# Shaping a minibinder against a mycobacterial CdiI immunity protein

The target was a CdiI immunity protein domain-containing protein from Mycobacteriaceae, possibly a single domain of it. Its binding site combined a largely hydrophobic helical surface, a polar loop and several charged side chains.

Target sequence: MASTYRETINHEELEIVAWGFLRSEFTSQIYSDWPIDRRVDAYLLHYGPTRLLNDGSAYNALIDCIMANIGPALRNEPGSAPEG

Starting minibinder, 76 residues: DIISEKELQEFFDKKVKEILSKKGLTKKEKKKIFPREILTFFFSYISKNPELSKEDAEILFDRLLELFKRFEKLVQ

A model of the two together, with the target as the first chain:
């Protein structure tokens, strides 16, 4: 089952997940009718750490991080993404 | 074409009413719902308007962030 240990709260890791989501197919027109939580849940199930699905505090921080990075993503900036 | 002020106001009014009418939620929990509505609206809008430039999409998002600040004041 998904882990709940504290490493999932690292801000740098949240930034990586947020940018992964913003670059993913779950932001595309195919999912135009999906609420943001559904898009992010699908992303985490397919690509990201599923432990975020079980940590409401970390999940909310991920949403905030996505919000913070939409501007940079629209400008095609890498933002705070770590080494690729 | 950028979304009109009227459409943004209608979105804001509708979501404020929906969120504030929710029972069993604290103010902090209500404040966490609005960002989700902004993101949902934003991605839906740009999907339905594929001709929208990145610059116009950024303007739209900045306007949505202003609505979030207004919502936070209403919920305080």
């Amino acid at each position: 089952m998904a882990s709940t240990y504290r490493e999932t709260i690292n801000h740098e890791e949240l930034e990586i997940v947020a940018w992964g989501f913003l670059r993913s197919e779950f932001t595309s027109q195919i999912y135009s009718d999906w609420p943001i939580d559904r898009r992010v849940d699908a992303y985490l199930l397919h690509y990201g750490p599923t432990r975020l699905l079980n940590d409401g505090s970390a999940y909310n921080a991920l949403i905030d991080c996505i919000m913070a990075n939409i501007g940079p993503a629209l400008r095609n900036e890498p933002g705070s993404a770590p080494e690729g | 074409d950028i979304i009109s002020e009227k459409e943004l106001q209608e979105f804001f009014d509708k979501k404020v009413k929906e969120i504030l009418s929710k029972k069993g939620l604290t103010k902090k929990e209500k404040k966490k719902i609005f960002p989700r509505e902004i993101l949902t609206f934003f991605f839906s809008y740009i999907s339905k308007n594929p001709e929208l430039s990145k610059e116009d999409a950024e303007i739209l998002f900045d306007r949505l962030l202003e609505l979030f600040k207004r919502f936070e004041k209403l919920v305080q």

All structures and binding effects described here were computed, so read them as predictions rather than measurements. Each round mutated the baseline, the best design up to that point, and was judged against it.

## Helix 2 along the target's loop and helices

Round 1 combined S47L in binder helix 2 with A57I in helix 3. S47 had rested against Q29 and S32 of the target loop, and A57 against target L74. The pair underperformed badly in silico. L47 also reached target S28 and I57 stayed on L74, while binder K54 lost its hydrogen bond to target N76. Leucine may have suited the polar loop poorly, but neither mutation was tested alone.

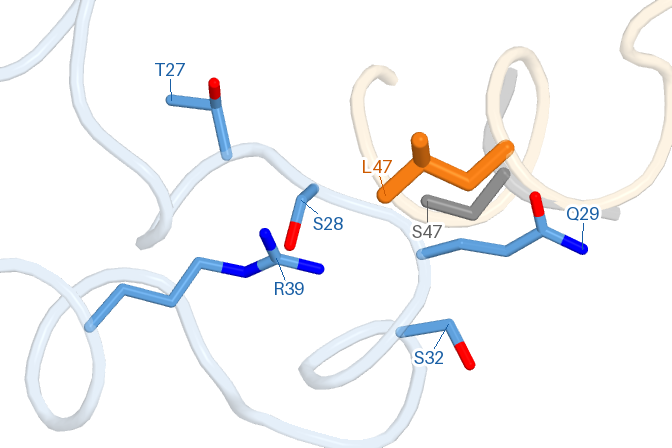
S47L beside target T27, S28, Q29, S32 and R39, with the old side chain gray, the new one orange and the target's residues blue. Throughout, dashed lines are the polar contacts of just the one model drawn; a bond that most other predictions lack is treated as absent in the text.

Round 2 made L39D, replacing a helix 2 leucine that lay against target I36, I66 and M67. The variant was predicted to bind far worse. It could not be placed reliably on the target, probably because burying a charge among hydrophobic side chains is costly.

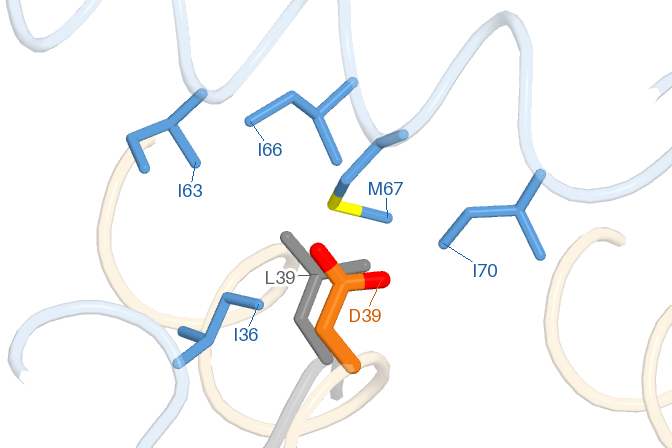
L39D with target I36, I63, I66, M67 and I70.

In round 3, F43I replaced the helix 2 ring nestled among target F21, T27, I36, R39 and I70. This design underperformed by a wide margin in silico. Isoleucine kept only R39 from that group, suggesting that a shorter, branched side chain could not span the pocket.

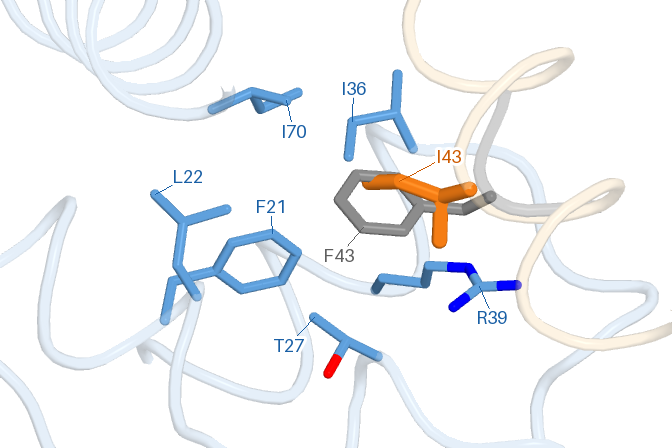
F43I with target F21, L22, T27, I36, R39 and I70.

Round 4 paired L39V with K48N. L39 had contacted target I36, I66 and M67, whereas K48, further along helix 2, only grazed target D33. Predicted binding was much worse. V39 exchanged I66 for I70, and N48 had no lasting partner. Valine may have filled the hydrophobic patch less well, although removing a positive charge near D33 could also have mattered.

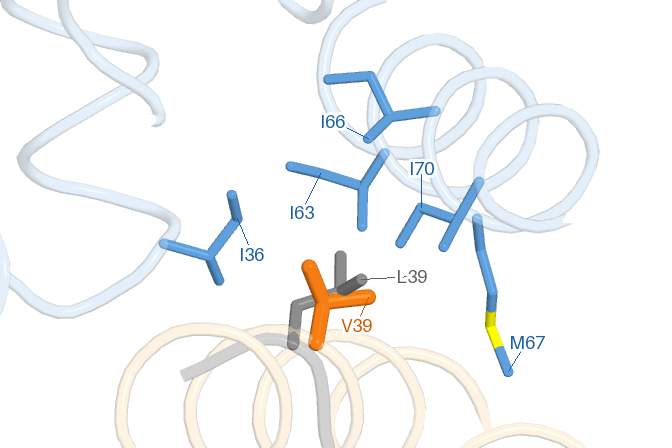
L39V with target I36, I63, I66, M67 and I70.

## Helix 3 opposite target M67

Round 5 introduced F68S, at a helix 3 residue that just brushed target M67. Predicted binding was about the same, and the starting design remained the baseline. Serine made no persistent target contact, so the ring had apparently contributed little.

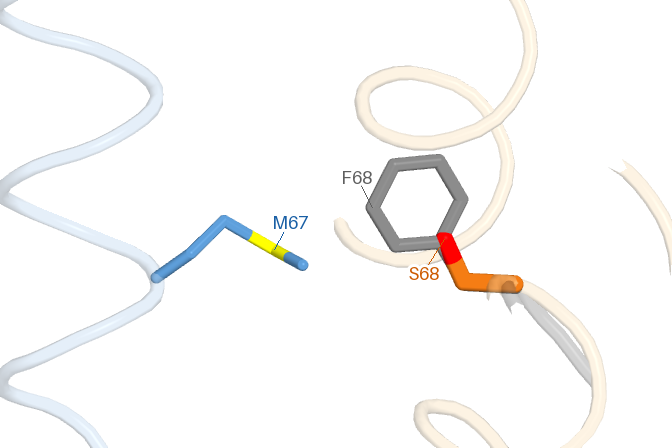
F68S with target M67.

Round 6 tested F61I, where the helix 3 phenylalanine had leaned on target M67 and I70. The mutant outperformed the baseline in silico and replaced it. I61 touched only I70, while binder F68 settled against M67 and binder K32 against target N60; the hydrogen bond from binder K54 to target N76 disappeared. A smaller hydrophobic residue may have let the surrounding surfaces fit together better.

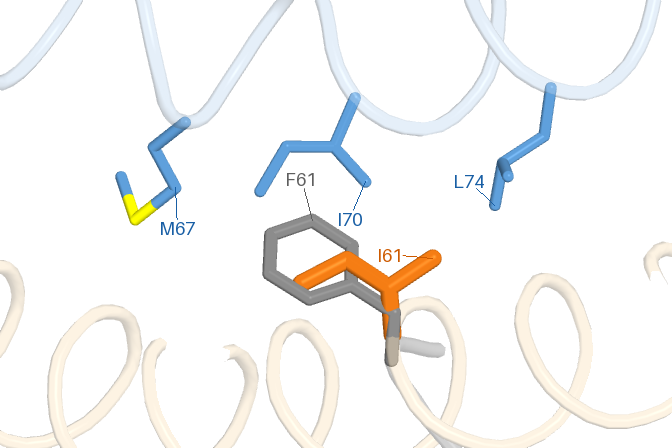
F61I with target M67, I70 and L74.

## The aromatic residues of helix 2 and their surroundings

Round 7 brought together F42L and F43Y. Binder F42 had touched target I70, and F43 had occupied its pocket between target F21, T27, I36, R39 and I70. The double mutant was predicted to bind far worse. L42 retained I70, and Y43 kept everything except F21. Tyrosine's hydroxyl may have been unwelcome in a mostly nonpolar pocket, but its effect could not be separated from that of F42L.

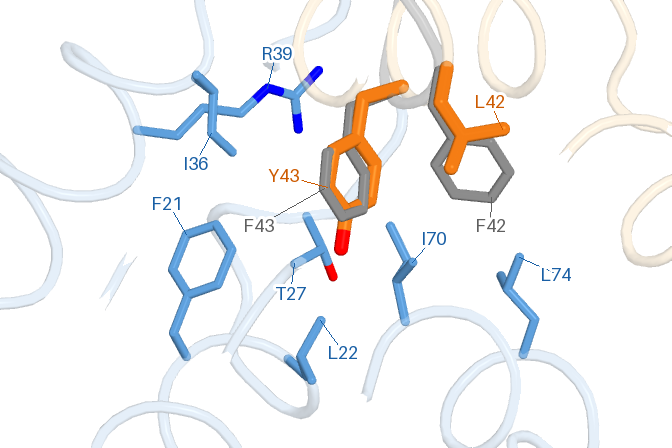
F43Y and F42L with target F21, L22, T27, I36, R39, I70 and L74.

In round 8, F43Q changed the same pocket residue, and L65V shortened a helix 3 side chain lying on target M67. Together they underperformed heavily in silico. No dependable bound arrangement emerged. Putting a polar amide in place of the ring was a plausible cause, though L65V may have shared the blame.

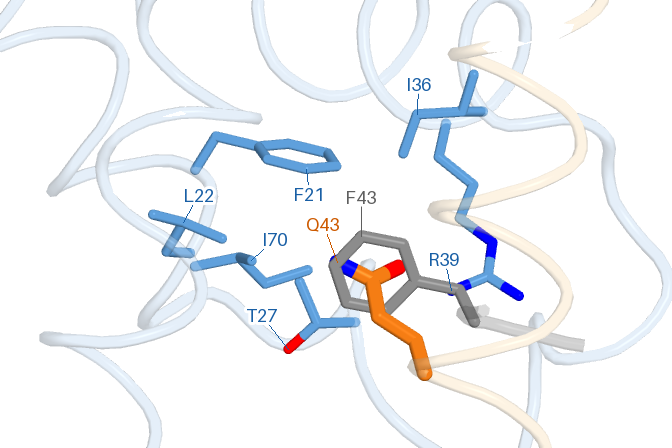
F43Q with target F21, L22, T27, I36, R39 and I70.

Round 9 made L60F at a helix 3 position with no regular target partner. The design performed on a par with the baseline in silico and was not kept. The added ring did not engage the target either.

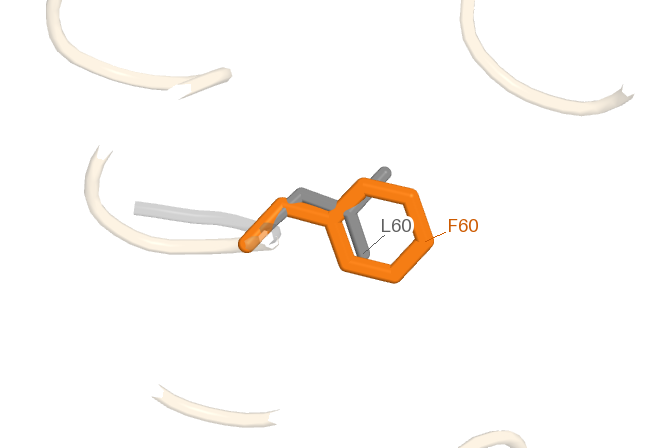
L60F, with no target residue near enough to draw.

Round 10 repeated F43I, now alongside the inherited I61, with the ring's pocket contacts the same as before. Once again, predicted binding was far worse. I43 reached target T27, R39 and I70 but missed F21 and I36, implying that hydrophobicity could not substitute for the ring's size and shape.

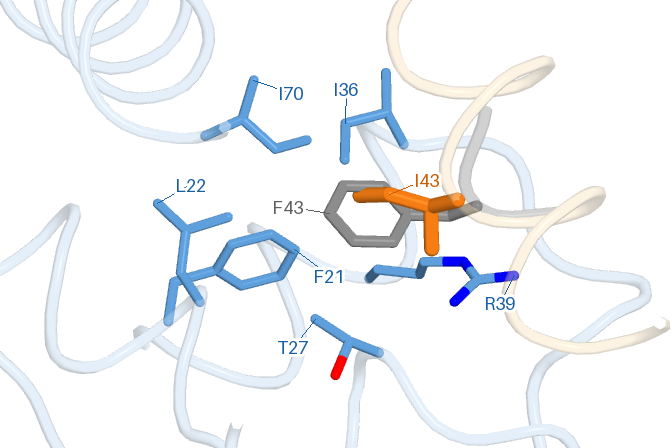
F43I among target F21, L22, T27, I36, R39 and I70.

Round 11 tried K32M, earlier in helix 2, where lysine lay against target N60. Predicted binding hardly moved, so the baseline stood. Methionine kept the same contact, which evidently did not require a charge.

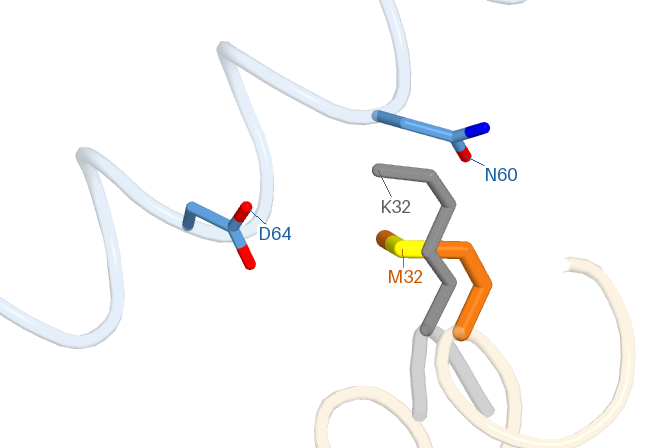
K32M with target N60 and D64.

Round 12 applied F42L alone, replacing the ring that touched target I70. The variant strongly underperformed in silico. Leucine still touched I70, so the contacts did not explain the loss; the ring may have provided a snugger fit or supported the binder's fold. This mutation alone could have accounted for round 7, leaving the effect of F43Y unresolved.

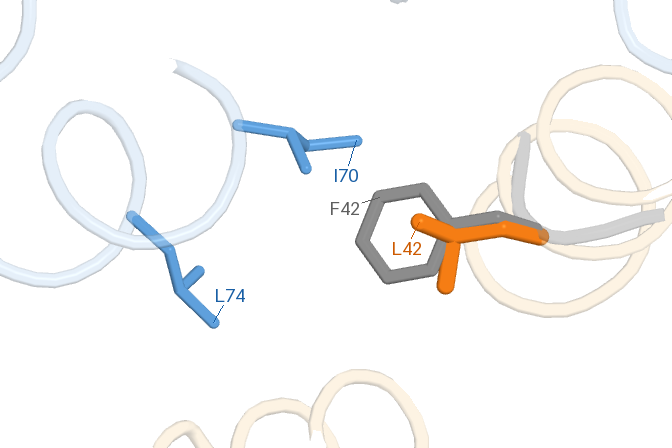
F42L with target I70 and L74.

## The flanks of the hydrophobic patch

Round 13 introduced P35K in binder helix 2, where proline had touched target M67. This design was predicted to bind better and became the baseline. K35 kept M67, added contacts with target I63 and D64, and formed a salt bridge to D64. Elsewhere, binder F43 reached target L22 and binder K48 reached S32, while binder L39 and F68 lost touch with I66 and M67, respectively.

Lysine probably suited this boundary because its hydrocarbon stem could cover nonpolar surface while its charged tip met the aspartate. Removing a proline may also have helped the helix.

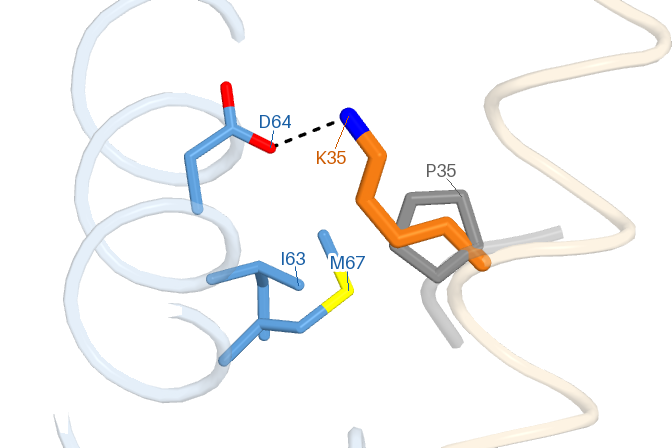
Binder P35K with target I63, D64 and M67.

Round 14 combined K32Q and S47G. K32 had contacted target N60. S47, in this baseline, lay against target Q29 and S32 and hydrogen-bonded to target R39 and the S28 backbone. The pair outperformed the baseline in silico, and both mutations were carried forward.

Q32 stayed on N60, G47 only skimmed Q29 and S32, and some contacts elsewhere vanished, including that of binder F43 with target L22. These changes offered no clear explanation. A preference for a small residue beside the loop would fit both this round and round 1, but position 47 was never varied alone.

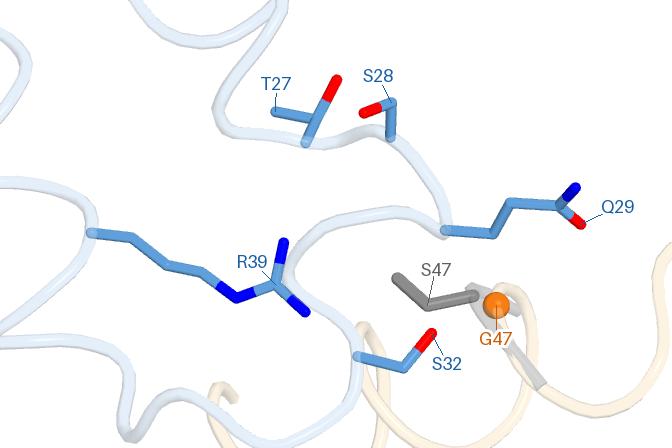
S47G with target T27, S28, Q29, S32 and R39.

## Neighboring positions along helices 2 and 3

Round 15 made I46V, trimming a helix 2 residue that had no consistent contact with the target. Predicted binding was essentially unchanged, and the mutation was dropped. Valine likewise stayed clear of the target.

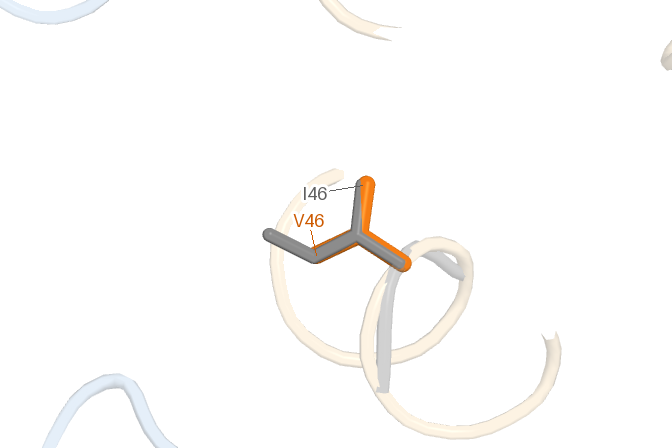
I46V, with no target residue close enough to show.

In round 16, I33A shortened another helix 2 side chain without a stable target partner. The result roughly matched the baseline in silico and was not adopted. Alanine found no partner either, suggesting that bulk here mattered little to the interface.

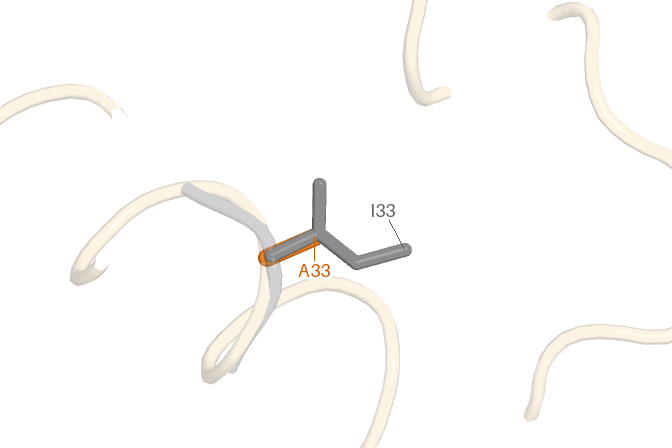
I33A, with no target residue within drawing range.

Round 17 used D62N to neutralize a helix 3 residue that did not regularly meet the target. The variant was predicted to bind about as well as the baseline, which was retained. N62 remained unengaged, and binder K35 lost its close packing against target D64 at no apparent cost.

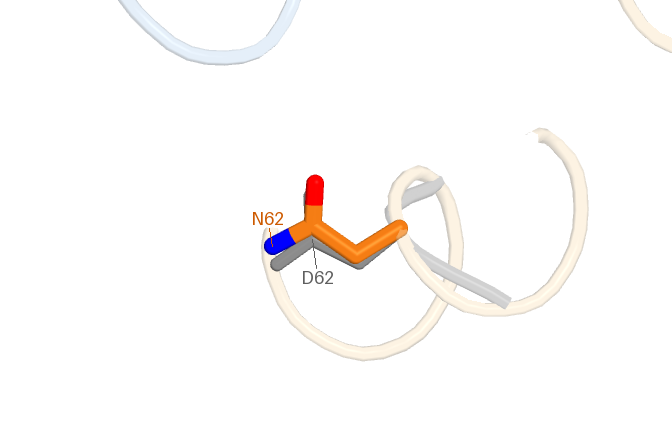
D62N, with no target residue nearby to draw.

## The whole interface

The best design came from round 14 and carried K32Q, P35K, S47G and F61I. It was predicted to bind far better than the starting minibinder, and its interface was modeled with confidence.

Final sequence: DIISEKELQEFFDKKVKEILSKKGLTKKEKKQIFKREILTFFFSYIGKNPELSKEDAEILIDRLLELFKRFEKLVQ

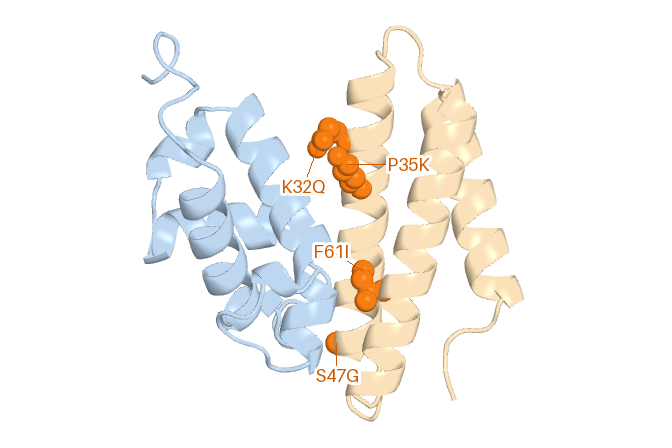
The final complex, with the target pale blue, the binder pale orange and the side chains that differ from the start as orange spheres.

The predictions favored a hydrophobic center on binder helix 2: leucine at 39 against target I36 and M67, phenylalanine at 42 against I70, and phenylalanine at 43 among F21, T27, I36, R39 and I70. On helix 3, isoleucine was preferred to phenylalanine at 61, while binder A57 met target L74, and binder L65 and F68 covered target M67.

Around that center, the favored design matched the target's charges. Lysine at binder 35 paired with target D64. Binder R36, K48 and E58 formed salt bridges with target D37, D33 and R75, respectively, though none was tested alone. Binder T40 and S44 hydrogen-bonded to the target backbone, and glutamine at 32 with glycine at 47 was favored as a pair. The substitutions tried at binder 33, 46, 60, 62 and 68 made little difference.

The predictions argued most clearly against an acidic residue at binder 39 and against exchanging the rings at 42 or 43 for smaller aliphatic side chains. With less certainty, because the evidence came from paired mutations, they also discouraged shortening 39, making 43 polar or adding bulk at 47.